The target is an aegerolysin from Pseudomonadota, a member of a family of β-sandwich proteins; the sequence used may be a single domain of it. The site is mainly a surface of β-strands, together with a short loop and the C-terminal tail, and the binder is a 66-residue minibinder.

Target sequence: MNSKIDKDFSDEEKTLRAYAQWIEITVFVVNGDFEIKGAHLDWGKFHEPGNKNKEIYASQINGTIIKDEDSYTIASCGRENASSGTEGRFSLYDGDTEVFKYYWDCPWSGSNSDRLDVKDKEKYAVNKKGGGSTSGASGNIFITVVKKY

Starting binder: QDPEFLFFIEDELKKNPESFSLEVLKYTLRAAKRGKRRYGGYYPKRFKALEELAERLIKEKEKKQQ

Predicted starting complex, target first:
Amino acid sequence: MNSKIDKDFSDEEKTLRAYAQWIEITVFVVNGDFEIKGAHLDWGKFHEPGNKNKEIYASQINGTIIKDEDSYTIASCGRENASSGTEGRFSLYDGDTEVFKYYWDCPWSGSNSDRLDVKDKEKYAVNKKGGGSTSGASGNIFITVVKKY
Amino acid sequence: QDPEFLFFIEDELKKNPESFSLEVLKYTLRAAKRGKRRYGGYYPKRFKALEELAERLIKEKEKKQQ
């Protein structure tokens, strides 16, 4: 089996590998309306879920209200024509109260990682499924928030 | 909704049932009934158990709020 040397990658080959470094985070909320704030990328691009060629920006994500019993999906991948994965973060807010911060790193080279930091476990039950893959795409992440009271 | 989310809620309810408002308990009951209809072939006992748990806790909380 032959592998390509990184420095010999064409732009199209770089895009194939960059797009293979992806994450989709679906946030579902119960018993309240929540707002996405602080969405930011250190690497890669945000895009429309299901369409890596349709770039969107943090300003289109920040301020999104997830209505009670509804969901919203944040999607990101490496940037085309570059040795790029995706690395970023966002927070979920209940009014002025930060509920959680989520961070991910799906690098072009190296191991994947993520971290979910829940700010008030007494008031919010927060569950995360996914994010355990250390290689390949970070994949589909599901975060569920229940405002307990 | 993902069945694993409802199982997470069940576990949280078992740990600290008093921390959940009546509104969330009622949501849990509705979700358990939906789960039985949609996933009953794969999880027949789990969703039934969750339904019964939610019904009991709702009854207990409504009694305390009288």

All structures and outcomes here are computed rather than measured, with each substitution's effect inferred from how a structure prediction model scores the interface.

In the starting model, the binder's first helix lays Phe5 against target Phe28, Thr144 and Val146, Phe8 against target Ala125, Val126 and Asn127, and Ile9 against target Val146. Binder Asp2 and Glu4 pair with target Lys129. The binder's loop at positions 19 to 21 follows target Lys148 and Tyr149, and its second helix reaches target Val30, Asn31 and Glu69. Every substitution is made in the binder, on the current lead, which at first is this starting design.

Phe5 to Asn with Glu12 to Lys is predicted to be deleterious. The model no longer places the binder with confidence. A small polar amide probably cannot replace the ring that covers target Phe28, Thr144 and Val146, although the charge reversal near target Ala125 may contribute.

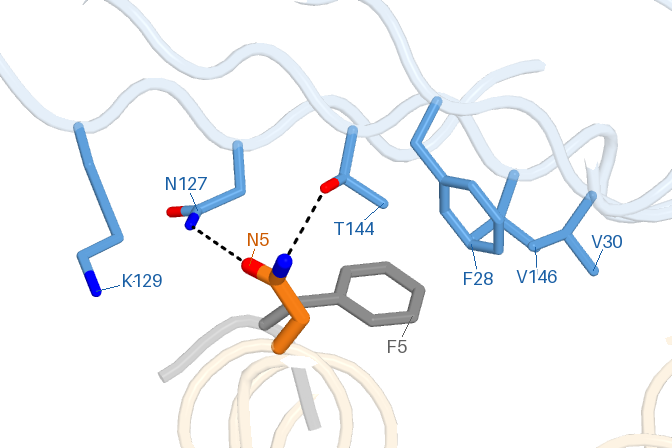
Binder Phe5 to Asn beside target Phe28, Thr144 and Val146, with the old side chain gray, the new one orange and target residues blue. In every panel, a dashed line is a polar contact in that particular model; the description keeps to bonds found in a majority of the models.

Gln1 to Thr with Tyr27 to Ile is far inferior by the score. In the lead, Gln1 meets target Phe28 and Tyr27 lies over target Val30 and Glu69; the mutant has no reliable docking. Branched isoleucine may lack the reach and flat face of a ring, but the two effects cannot be separated.

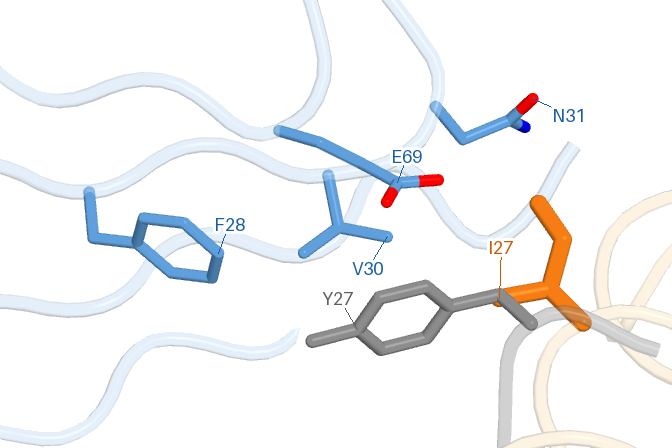
Binder Tyr27 to Ile near target Phe28, Val30 and Glu69.

With Asp2 to Ala and Arg30 to Leu, the modelled interaction gets weaker. The original side chains form salt bridges to target Lys129 and Glu69, respectively. Neither replacement carries a charge, and the binder's placement becomes uncertain, suggesting that at least one of these pairs helps orient it.

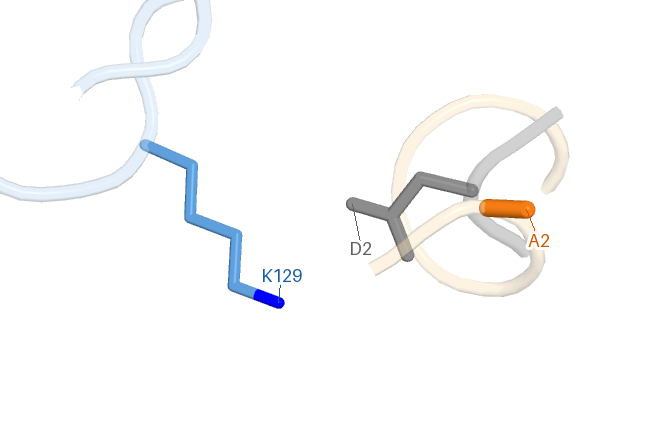
Binder Asp2 to Ala near target Lys129, with the mutant overlaid on the lead's pose.

Gln1 to Leu plus Glu12 to Ser is predicted to destabilize the complex. Leucine rests against target Phe28 as glutamine does, while serine gives up only a marginal contact with target Ala125. These small differences do not explain the result.

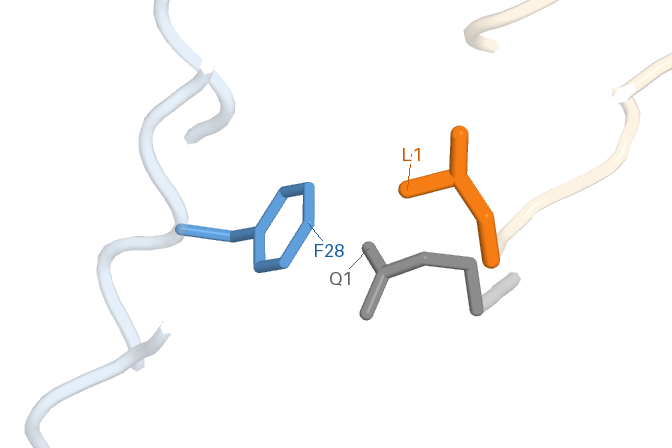
Binder Gln1 to Leu beside target Phe28.

Phe5 to Tyr with Tyr27 to Phe makes the modelled interaction much stronger, and both substitutions enter the current lead. Tyr5 keeps target Phe28 and Thr144 but leaves Val146. Phe27 keeps target Val30 and Glu69 and adds Phe28. Both binder rings now meet the same target ring, so a better aromatic cluster is a plausible cause, though neither substitution can be credited alone.

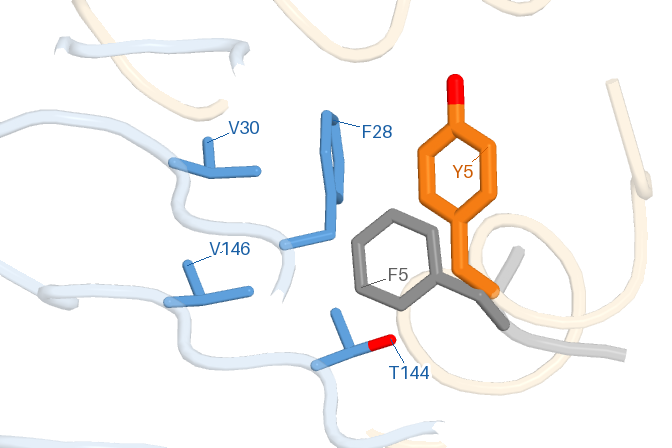
Binder Phe5 to Tyr among target Phe28, Val30, Thr144 and Val146.

Ser19 to Ala with Ser21 to Val is predicted to be beneficial, and this pair is also carried forward. Ala19 loses a hydrogen bond to target Lys148. Val21 drops one too, but retains the bond between the two backbones and the contact with target Tyr149, and now leans on Lys148, whose long aliphatic stem can suit a nonpolar neighbour. Elsewhere, binder Glu12 settles against target Ala125 and binder Phe20 against target Val146, while binder Val24 leaves Lys148. The gain may reflect this wider reseating.

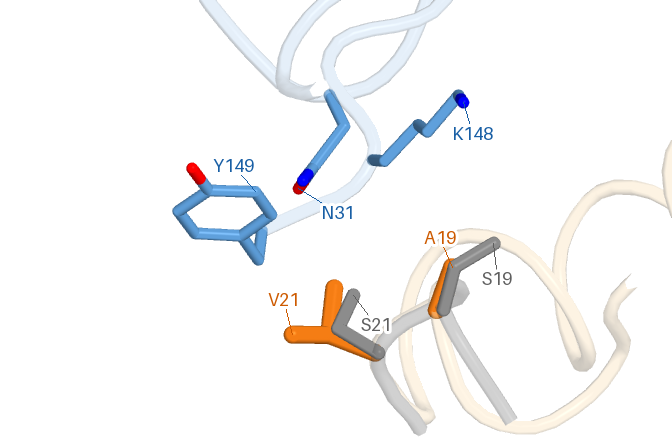
Binder Ser19 to Ala and Ser21 to Val near target Asn31, Lys148 and Tyr149.

Val21 to Ser with Glu23 to Pro is predicted to be neutral, so the lead stands. Serine trades valine's packing against target Lys148 for additional hydrogen bonds to that residue's backbone and to target Asn31, perhaps an even exchange. Proline, near the start of the second helix where it is usually tolerated, only grazes Asn31, as glutamate does.

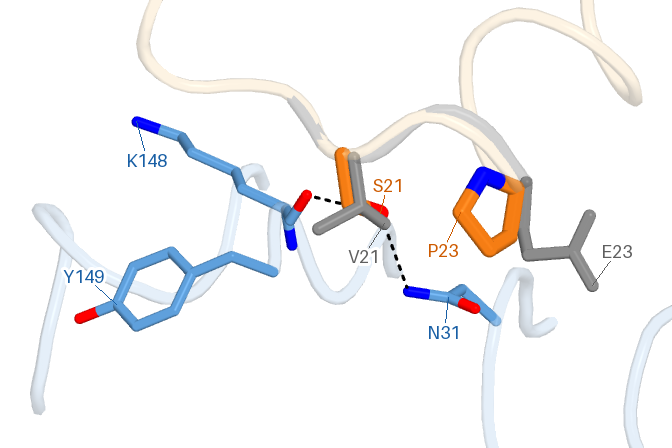
Binder Val21 to Ser and Glu23 to Pro near target Asn31, Lys148 and Tyr149.

Val21 to Ser with Arg37 to Lys leaves the score about level and is not adopted. The main-chain pairing with target Lys148 survives, and binder Val24 regains contact with that lysine, possibly compensating for the lost valine. Position 37 makes no consistent target contact with either side chain.

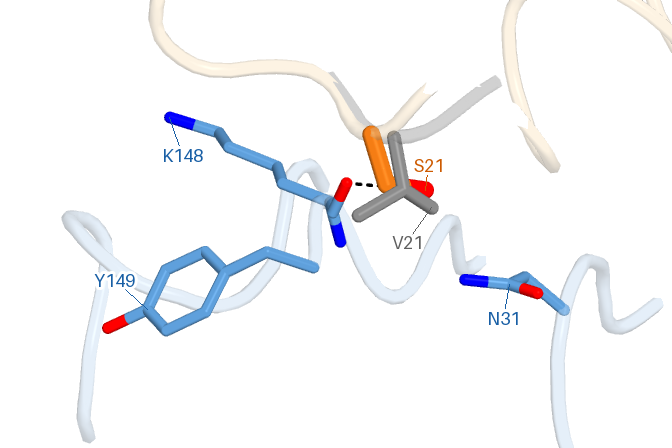
Binder Val21 to Ser beside target Asn31, Lys148 and Tyr149.

Tyr5 to Phe with Ile9 to Val is predicted to destabilize the complex severely. The ring at position 5 exchanges target Phe28 for Val146, which the shortened residue 9 now scarcely reaches. Binder Phe20 also loses Val146, and binder Glu4 its salt bridge to target Lys129, although binder Glu12 gains one to target Lys148. Removing just a hydroxyl and a methyl appears to unsettle packing well beyond the two positions.

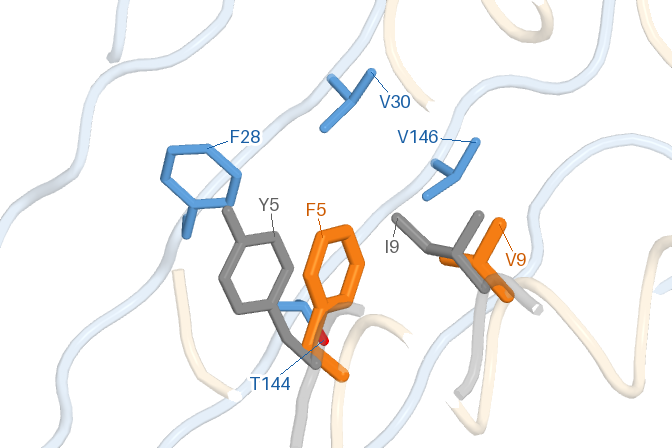
Binder Tyr5 to Phe and Ile9 to Val against target Phe28, Thr144 and Val146.

The mutant with Phe8 to Tyr and Val24 to Glu is far inferior by the score. No dependable arrangement of the complex emerges. Val24 normally sits against target Asn31 and Val146, where a carboxylate could be costly to bury. The added hydroxyl at position 8 might also fit poorly along target residues 125 to 127.

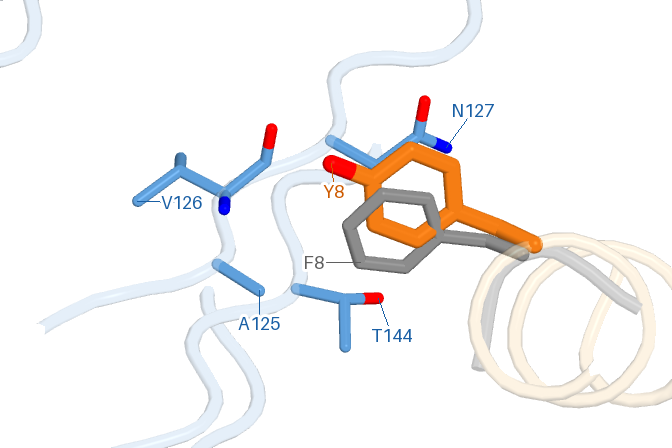
Binder Phe8 to Tyr near target Ala125, Val126 and Asn127, superimposed on the lead's pose.

Phe20 to Asp with Val21 to Lys greatly weakens the modelled interaction. In the lead, these two residues provide a nonpolar surface for target Val146, Lys148 and Tyr149. Making both charged probably removes that fit, though the mutant's position is too uncertain to assign new contacts.

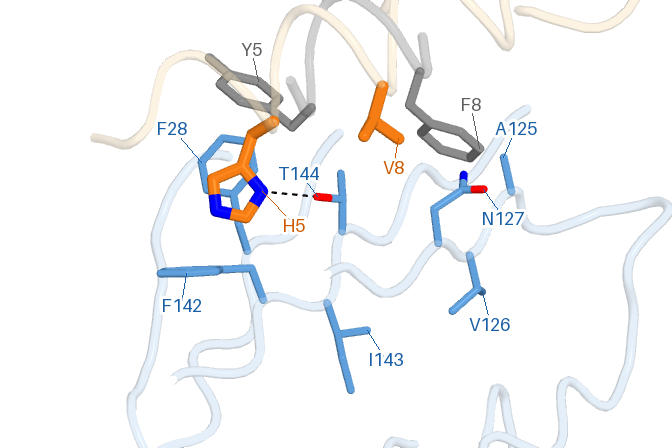
Binder Tyr5 to His and Phe8 to Val near target Phe28, Asn127, Phe142 and Thr144.

Before that loop mutant in the series comes Tyr5 to His with Phe8 to Val, which is predicted to be strongly deleterious against the same lead. His5 still meets target Phe28, adds Phe142 and hydrogen-bonds to Thr144. Val8 reaches target Asn127 and Thr144 but leaves Ala125 and Val126. The new contacts apparently do not make up for the area covered by two larger rings.

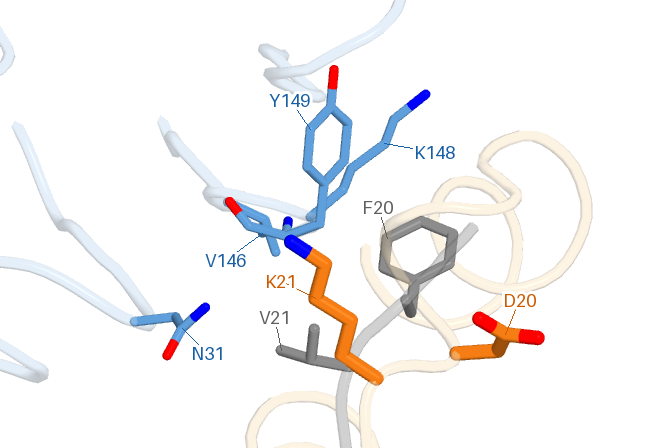
Binder Phe20 to Asp and Val21 to Lys near target Val146, Lys148 and Tyr149, overlaid on the lead's pose.

With Asp2 to Tyr and Glu12 to Trp, the modelled interaction gets much weaker. Tyr2 loses the salt bridge to target Lys129 and finds no lasting partner. Trp12 stays against target Ala125, while binder Phe8 and Phe20 gain contacts with target Thr144 and Ala125, respectively. The loss of two negative charges or the bulk of the indole could be responsible; added contacts evidently do not guarantee a better prediction.

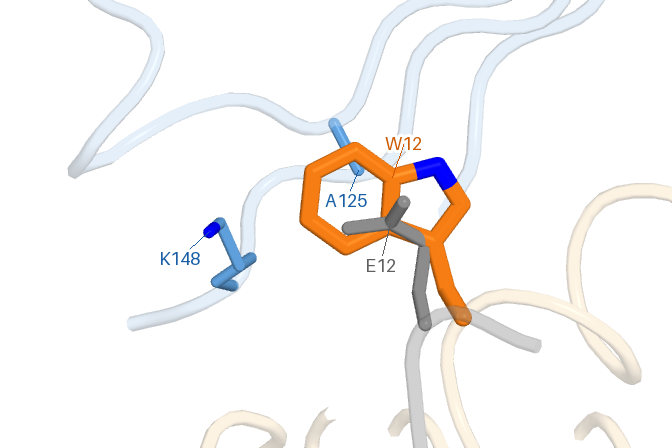
Binder Glu12 to Trp beside target Ala125 and Lys148.

Gln1 to Tyr with Val21 to Trp is far inferior by the score. Tyr1 gives up the contact that glutamine makes with target Phe142 in the current lead. Trp21 preserves the backbone bond to target Lys148 and the contact with Tyr149, but no longer nestles against the lysine. The indole may be too large here, although the N-terminal change could matter as well.

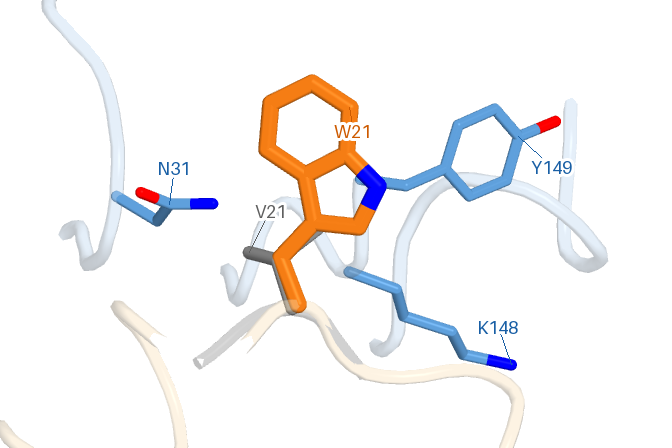
Binder Val21 to Trp near target Asn31, Lys148 and Tyr149.

Glu23 to Pro with Ala32 to Ser leaves the modelled interaction essentially unchanged, and the lead is retained. Position 23 just brushes target Asn31 before and after, and position 32 has no regular partner on the target. Both seem peripheral enough to accept these substitutions.

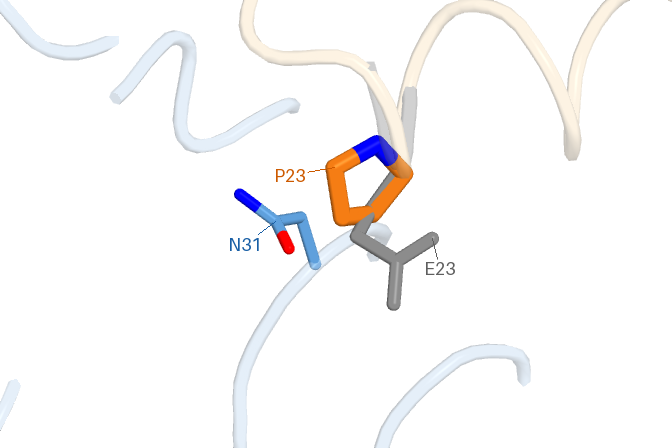
Binder Glu23 to Pro beside target Asn31.

A large destabilization is predicted for Glu4 to Tyr with Ile9 to Lys. The model cannot settle on a bound position. Tyrosine cannot reproduce the salt bridge to target Lys129, and lysine brings a charge to a nonpolar contact with target Val146, on a face that already carries lysines. Either could account for the loss.

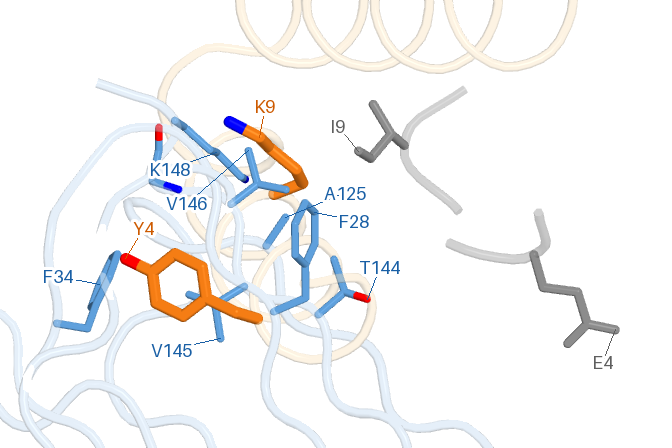
Binder Glu4 to Tyr and Ile9 to Lys, placed on the lead's pose, with target Phe28, Thr144, Val146 and Lys148.

Asp2 to Gly with Val21 to Ser is predicted to be neutral and is not carried forward. Gly2 forfeits its salt bridge to target Lys129, and binder Glu12 leaves target Ala125, while Ser21 again adds a hydrogen bond to the backbone of target Lys148. The Asp2 bridge looks dispensable in this setting, perhaps because binder Glu4 still pairs with Lys129.

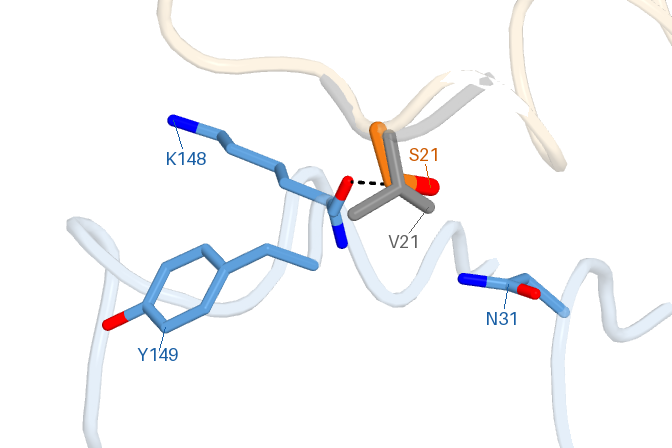
Binder Val21 to Ser with target Asn31, Lys148 and Tyr149.

Glu4 to Gly with Phe8 to Val is predicted to be highly deleterious. Glycine loses both the packing and the charge pairing with target Lys129, and Val8 keeps only target Asn127. Binder Tyr5, Glu12 and Phe20 also come away from target Phe28, Ala125 and Val146, respectively, despite new contacts at the target's lysines. Both replacements are smaller and less helix-friendly, which may disturb the seating of the whole first helix.

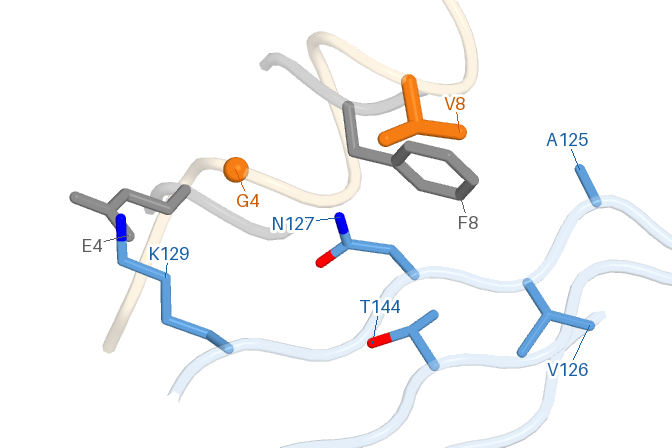
Binder Glu4 to Gly and Phe8 to Val along target Ala125, Val126, Asn127 and Lys129.

Glu23 to Lys with Phe27 to Trp is inferior by the score. Lys23 gains contact with target Asn31 and a salt bridge to target Asp68, and Trp27 keeps target Phe28, Val30 and Glu69. Among the changes farther away, binder Phe20 leaves target Val146 and binder Glu4 stops packing against target Lys129. The binder may shift to accommodate the new side chains, but the local contacts do not explain the decline.

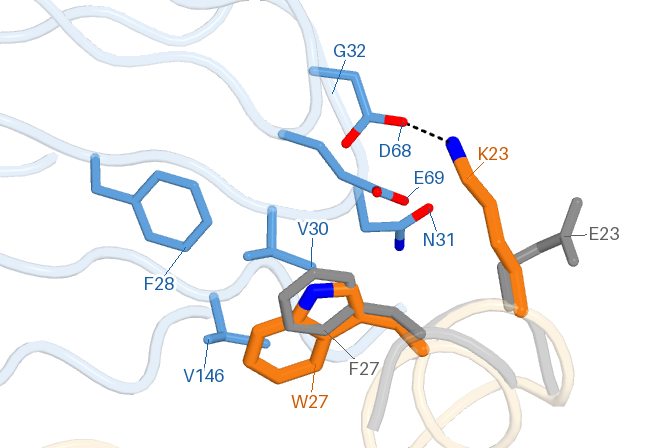
Binder Glu23 to Lys and Phe27 to Trp near target Phe28, Val30, Asn31, Asp68 and Glu69.

The best design overall carries Phe5 to Tyr, Ser19 to Ala, Ser21 to Val and Tyr27 to Phe. It is far superior to the start by the score, and its interface is predicted with confidence.

Final binder: QDPEYLFFIEDELKKNPEAFVLEVLKFTLRAAKRGKRRYGGYYPKRFKALEELAERLIKEKEKKQQ

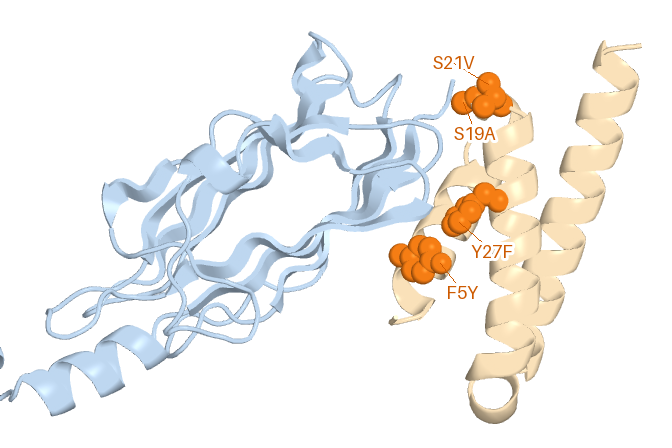
The final complex, with the target pale blue, the binder pale orange and the side chains that differ from the start as orange spheres.

Against this target, the predictions favor an aromatic and aliphatic core with charged partners at its edges. Because the substitutions come in pairs, preferences at single positions remain inferences. The favored core has binder Tyr5 and Phe27 sharing target Phe28, binder Phe8 spanning target Ala125 to Asn127, and binder Ile9, Phe20 and Val24 surrounding target Val146. At the edges, the best models keep an acid at binder position 4 for target Lys129 and binder Arg30 for target Glu69; the acid at position 2 appears less important.

In the binder's loop, the predictions favor Ala19 together with a small residue at position 21, either valine or serine, whose backbone bonds to target Lys148. Binder positions 23, 32 and 37 tolerate proline, serine and lysine, respectively. The changes to avoid, by these predictions, are charges in the nonpolar core, smaller side chains at positions 5, 8, 9 and 27, and tryptophan at positions 12, 21 and 27.